A phenylalanine was the lone aromatic residue in an otherwise polar and aliphatic site on the target, a DUF2513 domain-containing protein from Weissella. The structures here were computed, and each reported effect rests on a model's assessment of the interface, with nothing measured.

Target sequence: MKLDYNYLRDVMIAIEAAERRVTTRLRIDGLIQSSPTLQKHSLEETYFVLTQLEDAKLADVVTSAAMDADIGQLTFAGNEFLNNIRSDKVWKSVLTKVAKTAGSASLTIVANLAQLEMSKRLGLN

Starting 65-residue minibinder: SLDEDDRRSYRLYLRQTRRSIRNNRAQLEEGRRTGGMSPARRAQLESQLANLEKVDAALERKLAQ

Co-folded model of the target and the binder:
Amino acid sequence: MKLDYNYLRDVMIAIEAAERRVTTRLRIDGLIQSSPTLQKHSLEETYFVLTQLEDAKLADVVTSAAMDADIGQLTFAGNEFLNNIRSDKVWKSVLTKVAKTAGSASLTIVANLAQLEMSKRLGLN
Amino acid sequence: SLDEDDRRSYRLYLRQTRRSIRNNRAQLEEGRRTGGMSPARRAQLESQLANLEKVDAALERKLAQ
Repeated sequence: MKLDYNYLRDVMIAIEAAERRVTTRLRIDGLIQSSPTLQKHSLEETYFVLTQLEDAKLADVVTSAAMDADIGQLTFAGNEFLNNIRSDKVWKSVLTKVAKTAGSASLTIVANLAQLEMSKRLGLN
Repeated sequence: SLDEDDRRSYRLYLRQTRRSIRNNRAQLEEGRRTGGMSPARRAQLESQLANLEKVDAALERKLAQ
């Protein structure tokens, strides 16, 4: 399955929103039920995004067999990444660069590109 | 000069930045109190905090425009 970067951002937003409403961890079904956007996607696609966030250490997620997951909070790196890509201008710039190289990149590379773009826009170079 | 979408995203970013500052400060204080934090972890948190404070100031400048 190919990673949908825009859906990845939607899942990260949902995890962030859940942090504000509950102090406990969620199961994958609970996360999906908390967000109308996630309900438009398959369980399989949501599970895949969660595996990618876990692997990149962007969220405290433990995926398990039978497409289940135990979901905590975004990590420091995850919050940093999401903050950079909340800007549609930053996100479009990053995704254009990814498309020009090979049409895909690791989340570590994507996060680095987003950080550099936001730093430029904030004058922190 | 920020458009309305940039202002919204930067306000959210500022709020999260301040939450991260509080979290990093709390971890450093807990480490001081318990003595259980490695020097490498302390250095990591202090570096993160310094960067967060720079981001906070930059966001305030942008939002003041």

The binder's first helix lay along target N83, R86 and S87, with binder Y10 and Y13 against target M118. Its second helix reached target F76, L122 and L124.

The first candidate combined Q to Y at position 16 with K to Q at position 62. Binder Q16 had hydrogen-bonded to target E16 and rested on N83, while binder K62 had bonded to the backbone of target R121 and rested on L122. All told, the variant was predicted to bind more weakly. Both hydrogen bonds disappeared, leaving only glancing contacts, and either mutation could have been responsible.

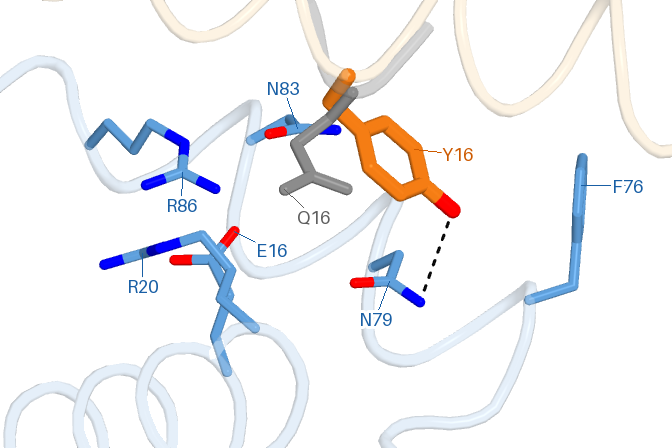
Q to Y at position 16 near target E16 and N83, with the old side chain gray, the new one orange and target residues blue. In every panel, a dashed line is a polar contact in that particular model; only those that persist from model to model count as bonds in the text.

Next came Q to Y at position 48, where the glutamine had lain against target F76. The predicted call was much worse. The model could not place the binder with confidence. A rigid ring may have been too bulky here, though no contacts were available to show it.

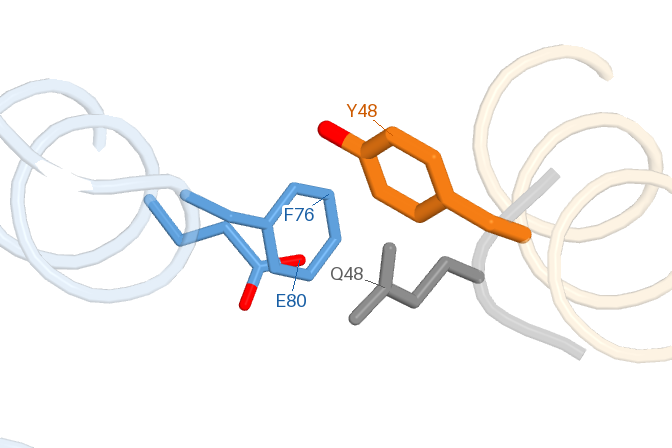
Q to Y at position 48, with target F76 and E80.

D to E at position 3 lengthened a loop residue that formed a salt bridge with target K89. Relative to the working design, predicted binding deteriorated. The glutamate kept the bridge, so the contacts did not explain the decline.

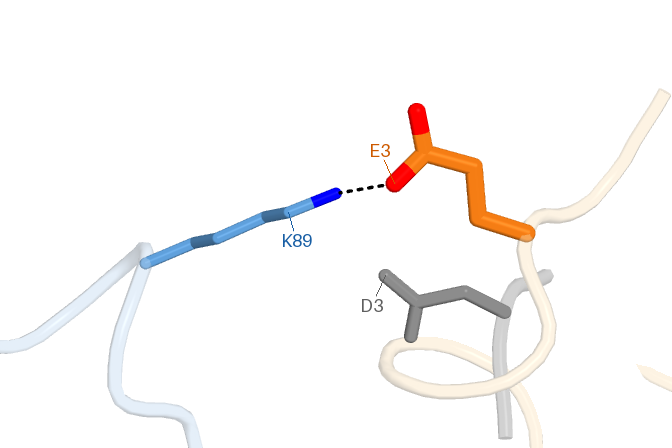
D to E at position 3, with target K89.

D to E at position 6 altered a first-helix residue that both leaned on target K89 and paired with its charge. The model expected binding to hold. The glutamate kept those contacts and added a salt bridge to target R121, perhaps too exposed to water to be worth much. The mutation was not kept.

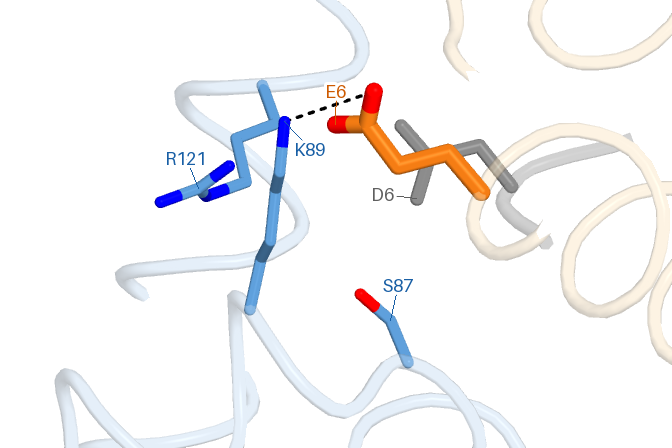
D to E at position 6, with target K89 and R121.

K to L at position 62 replaced, on its own, the lysine that met the target's R121 backbone and L122. Versus the working design, this variant was probably the weaker binder. Leucine still touched L122 but had no side-chain donor for the hydrogen bond. Binder R61 gained a bond to the L122 backbone while binder Y10 lost contact with L122, so the cost may have come from the wider rearrangement.

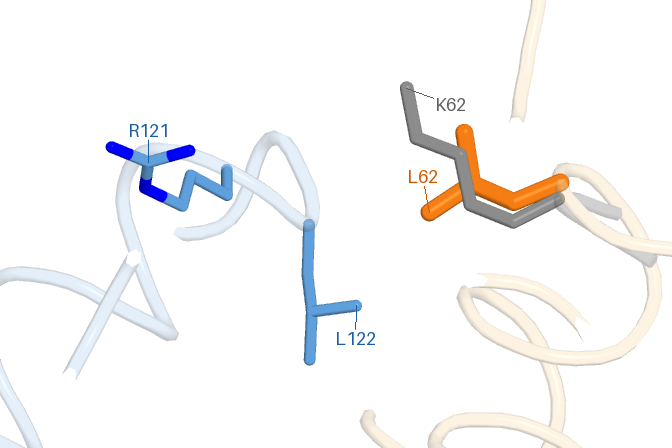
K to L at position 62, with target R121 and L122.

N to Y at position 51 changed a second-helix residue with no consistent target contact. On balance, the variant was predicted to bind more strongly, and it became the working design. The tyrosine settled against target E80, and binder Y13 gained a hydrogen bond to that glutamate. The larger side chain probably bridged a gap that asparagine had left open.

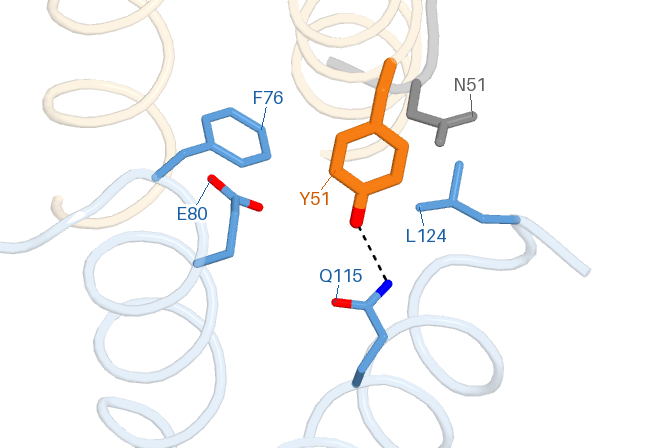
N to Y at position 51, with target F76 and E80.

Y to H at position 51 then exchanged the ring lying on target E80. The model's call was no real difference. Histidine hydrogen-bonded to E80 itself, while binder Y13 lost its bond there. Either ring seemed able to span the gap, and the tyrosine stayed.

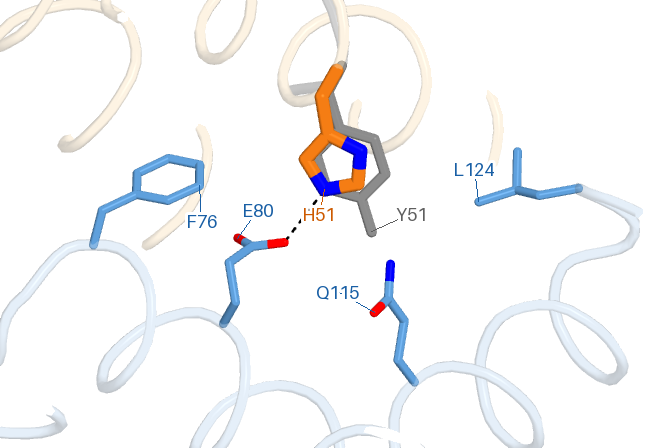
Y to H at position 51, with target F76 and E80.

D to I at position 6 replaced the aspartate that lay on target K89 and formed a salt bridge with it. Against the working design, modelled binding improved, and the mutation was carried forward. Isoleucine only grazed target S87 and R121. However, binder D3 now packed against K89, and binder D5 rested on and hydrogen-bonded to S87. The benefit was probably indirect, through a better seating of the start of the helix.

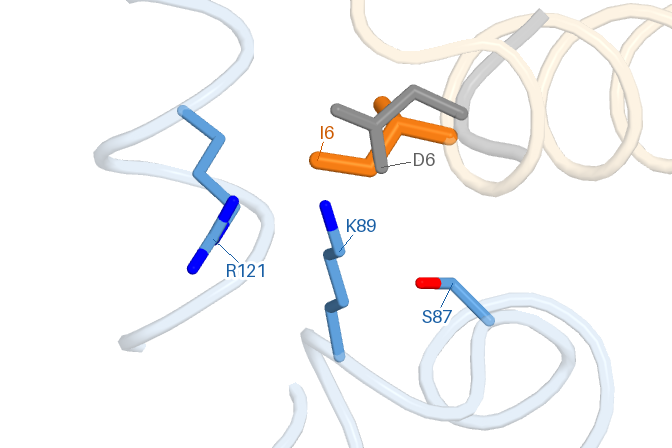
D to I at position 6, with target S87, K89 and R121.

D to E at position 5 extended an aspartate that engaged target S87 and the backbone of D88 and K89, close to the like charge of D88. Binding was expected to stay about level. Glutamate retained the bonds to S87 and the D88 backbone, and traded the K89 backbone bond for packing on that lysine. The exchange looked even, and D5 remained.

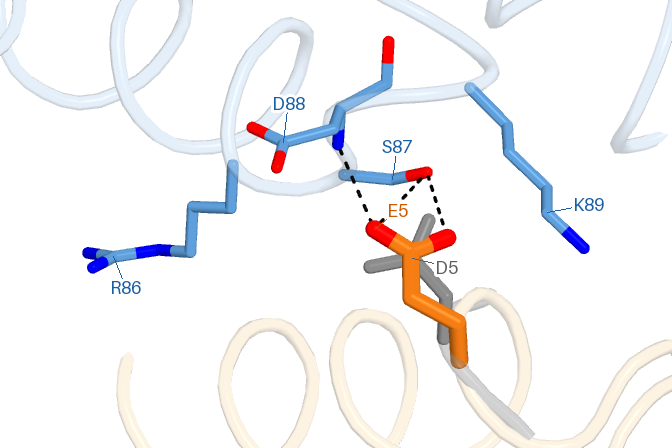
D to E at position 5, with target S87, D88 and K89.

Another candidate paired I to L at position 6 with K to W at position 62. The isoleucine had brushed target S87 and R121, and the lysine had held the R121 backbone and touched L122. The pair probably made a weaker binder than the working design. Leucine lay on target K89, while binder D3 lost its packing there and binder D5 its bond to the K89 backbone. Tryptophan kept only the L122 contact. The losses at the two ends could not be weighed separately.

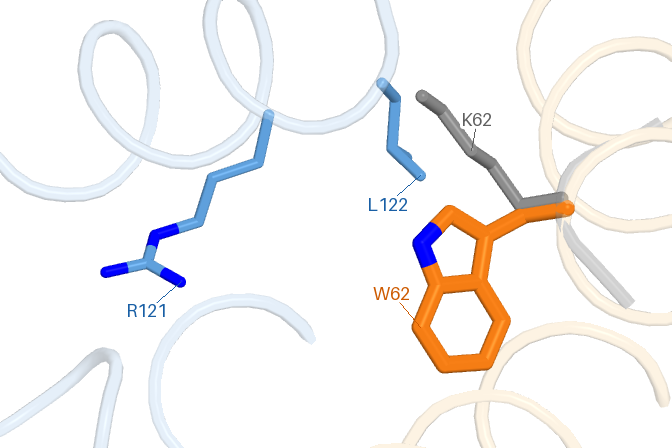
K to W at position 62, with target R121 and L122.

D to K at position 5 came with R to E at position 19. Binder D5 had bonded to target S87 and the adjoining backbone near D88, and binder R19 had sat near target R20, each beside a like charge. Overall, the variant was predicted to bind far more weakly. No reliable arrangement of the complex emerged, although both reversals offered opposite charges on paper. Losing the D5 hydrogen bonds was a plausible cause, but neither mutation was tested alone.

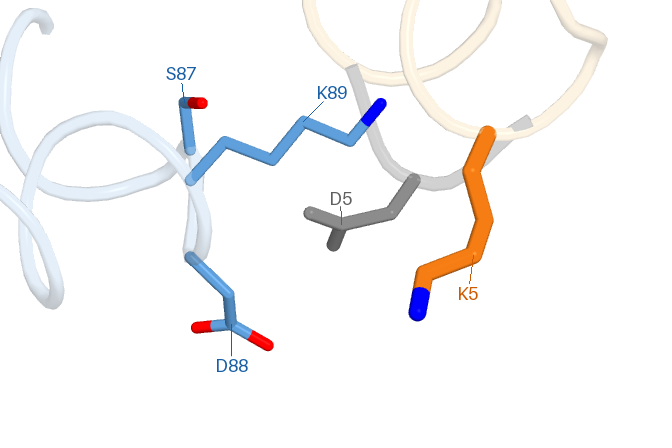
D to K at position 5, with target S87, D88 and K89.

I to S at position 6 was joined by Q to L at position 16. The isoleucine had skimmed target S87 and R121, and the glutamine at this stage simply rested on target N83. The computed verdict was much worse. Serine hydrogen-bonded to target K89, leucine lay on R86, and binder Y13 gained a bond to target N84. Yet binder D3 stopped packing on K89 and binder D5 let go of S87, suggesting that the two mutations between them had unseated the start of the helix.

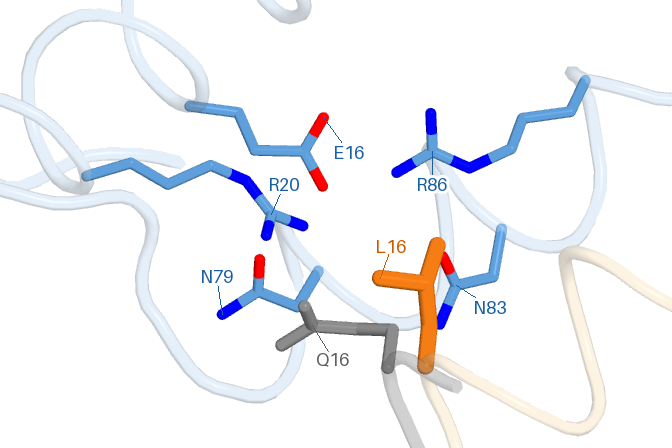
Q to L at position 16, with target E16, N83 and R86.

L to V at position 12 and Q to N at position 16 shortened side chains that had rested on target R86 and N83, respectively. Compared with the working design, predicted binding improved, and both mutations were adopted. Valine kept the R86 contact, while asparagine hydrogen-bonded to target E16, R20 and N83. A compact amide that both donates and accepts bonds plausibly suited this polar cluster, though the valine may have shared the credit.

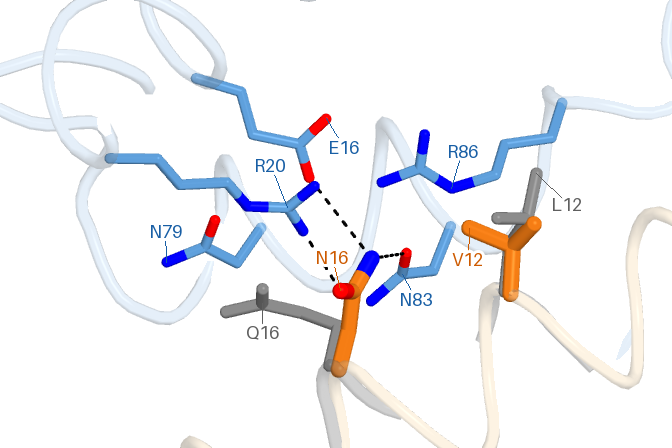
Q to N at position 16 and L to V at position 12, with target E16, R20, N83 and R86.

S to N at position 9 enlarged a small first-helix residue tucked against target R86 and S87. The model expected binding to fall sharply. Asparagine touched only S87, binder D5 lost its hold on that serine, and binder D3 no longer packed on target K89. The extra bulk probably pushed this part of the helix away.

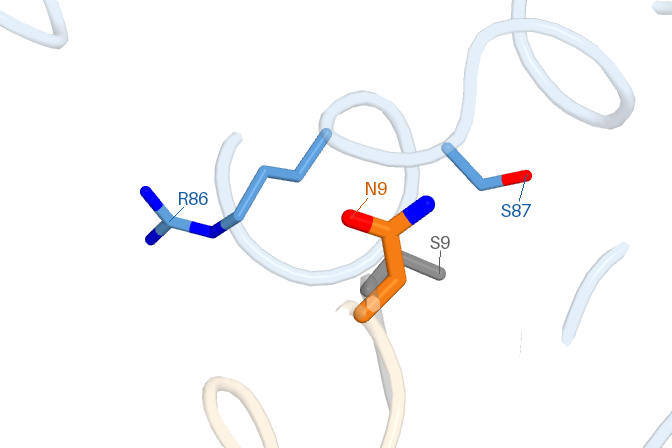
S to N at position 9, with target R86 and S87.

Y to M at position 10 replaced the ring that covered target M118 and L122. This variant was probably about as good a binder as the working design, and it was not adopted. Methionine kept only L122, binder Y13 left M118, and binder K62 lost its backbone bond. New packing of binder Y13, Y51 and K54 on target E80, F76 and L124, respectively, may have compensated.

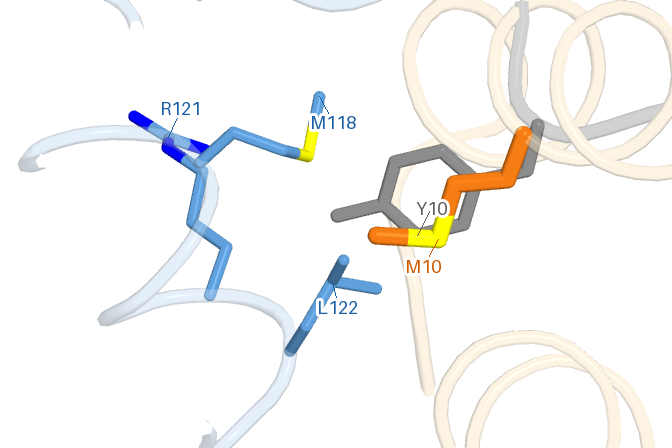
Y to M at position 10, with target M118 and L122.

D to W at position 3 replaced the aspartate that now both packed on target K89 and formed a salt bridge with it. Taken as a whole, the variant was predicted to bind more weakly. Tryptophan scarcely reached K89, and new packing of binder I6 on target R121 apparently did not make up for it. Given the earlier glutamate result, both charge and short length seemed to matter here.

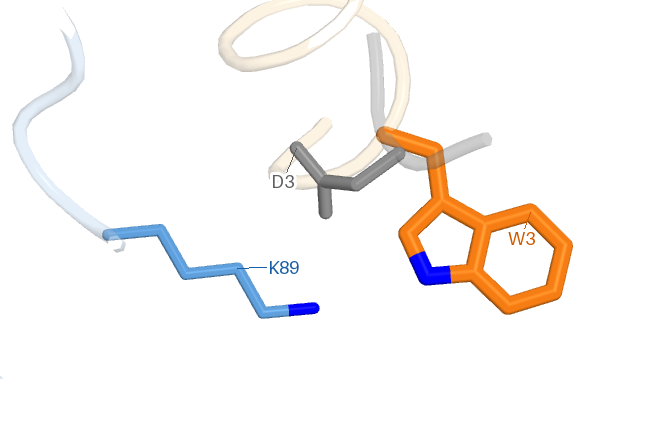
D to W at position 3, with target K89.

The best design overall carried I6, V12, N16 and Y51. It was predicted to bind far better than the starting design, with a confidently modelled interface.

Final sequence: SLDEDIRRSYRVYLRNTRRSIRNNRAQLEEGRRTGGMSPARRAQLESQLAYLEKVDAALERKLAQ

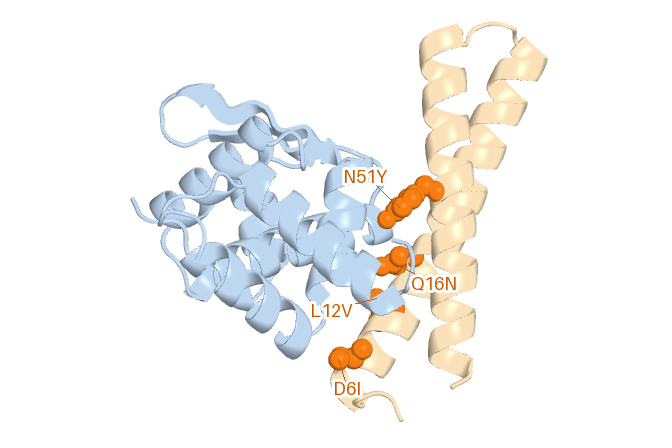
The final complex, with the target pale blue, the binder pale orange and side chains differing from the start as orange spheres.

The predictions favored a binder seated closely on the target's stretch from R86 to K89. That meant aspartate at binder position 3 for K89, an acidic hydrogen-bond acceptor at 5 for S87, isoleucine at 6 and a small serine at 9. Further along, they favored valine at 12 together with asparagine at 16, the latter facing target E16, R20 and N83. Tyrosine or histidine at 51 reached target E80, as did binder Y13, which also bonded to N84.

The nonpolar contacts came from binder Q48 and L52 on target F76, and from binder Y10, A58 and L59 on target M118, L122 and L124. Methionine was tolerated at 10, and lysine was preferred at 62 beside the R121 backbone. The predictions disfavored extra bulk at 3, 9 and 48, replacing K62, and reversing the charges at 5 and 19 together. An added salt bridge or hydrogen bond did not by itself improve predicted binding, and how the neighboring residues sat often appeared to matter more.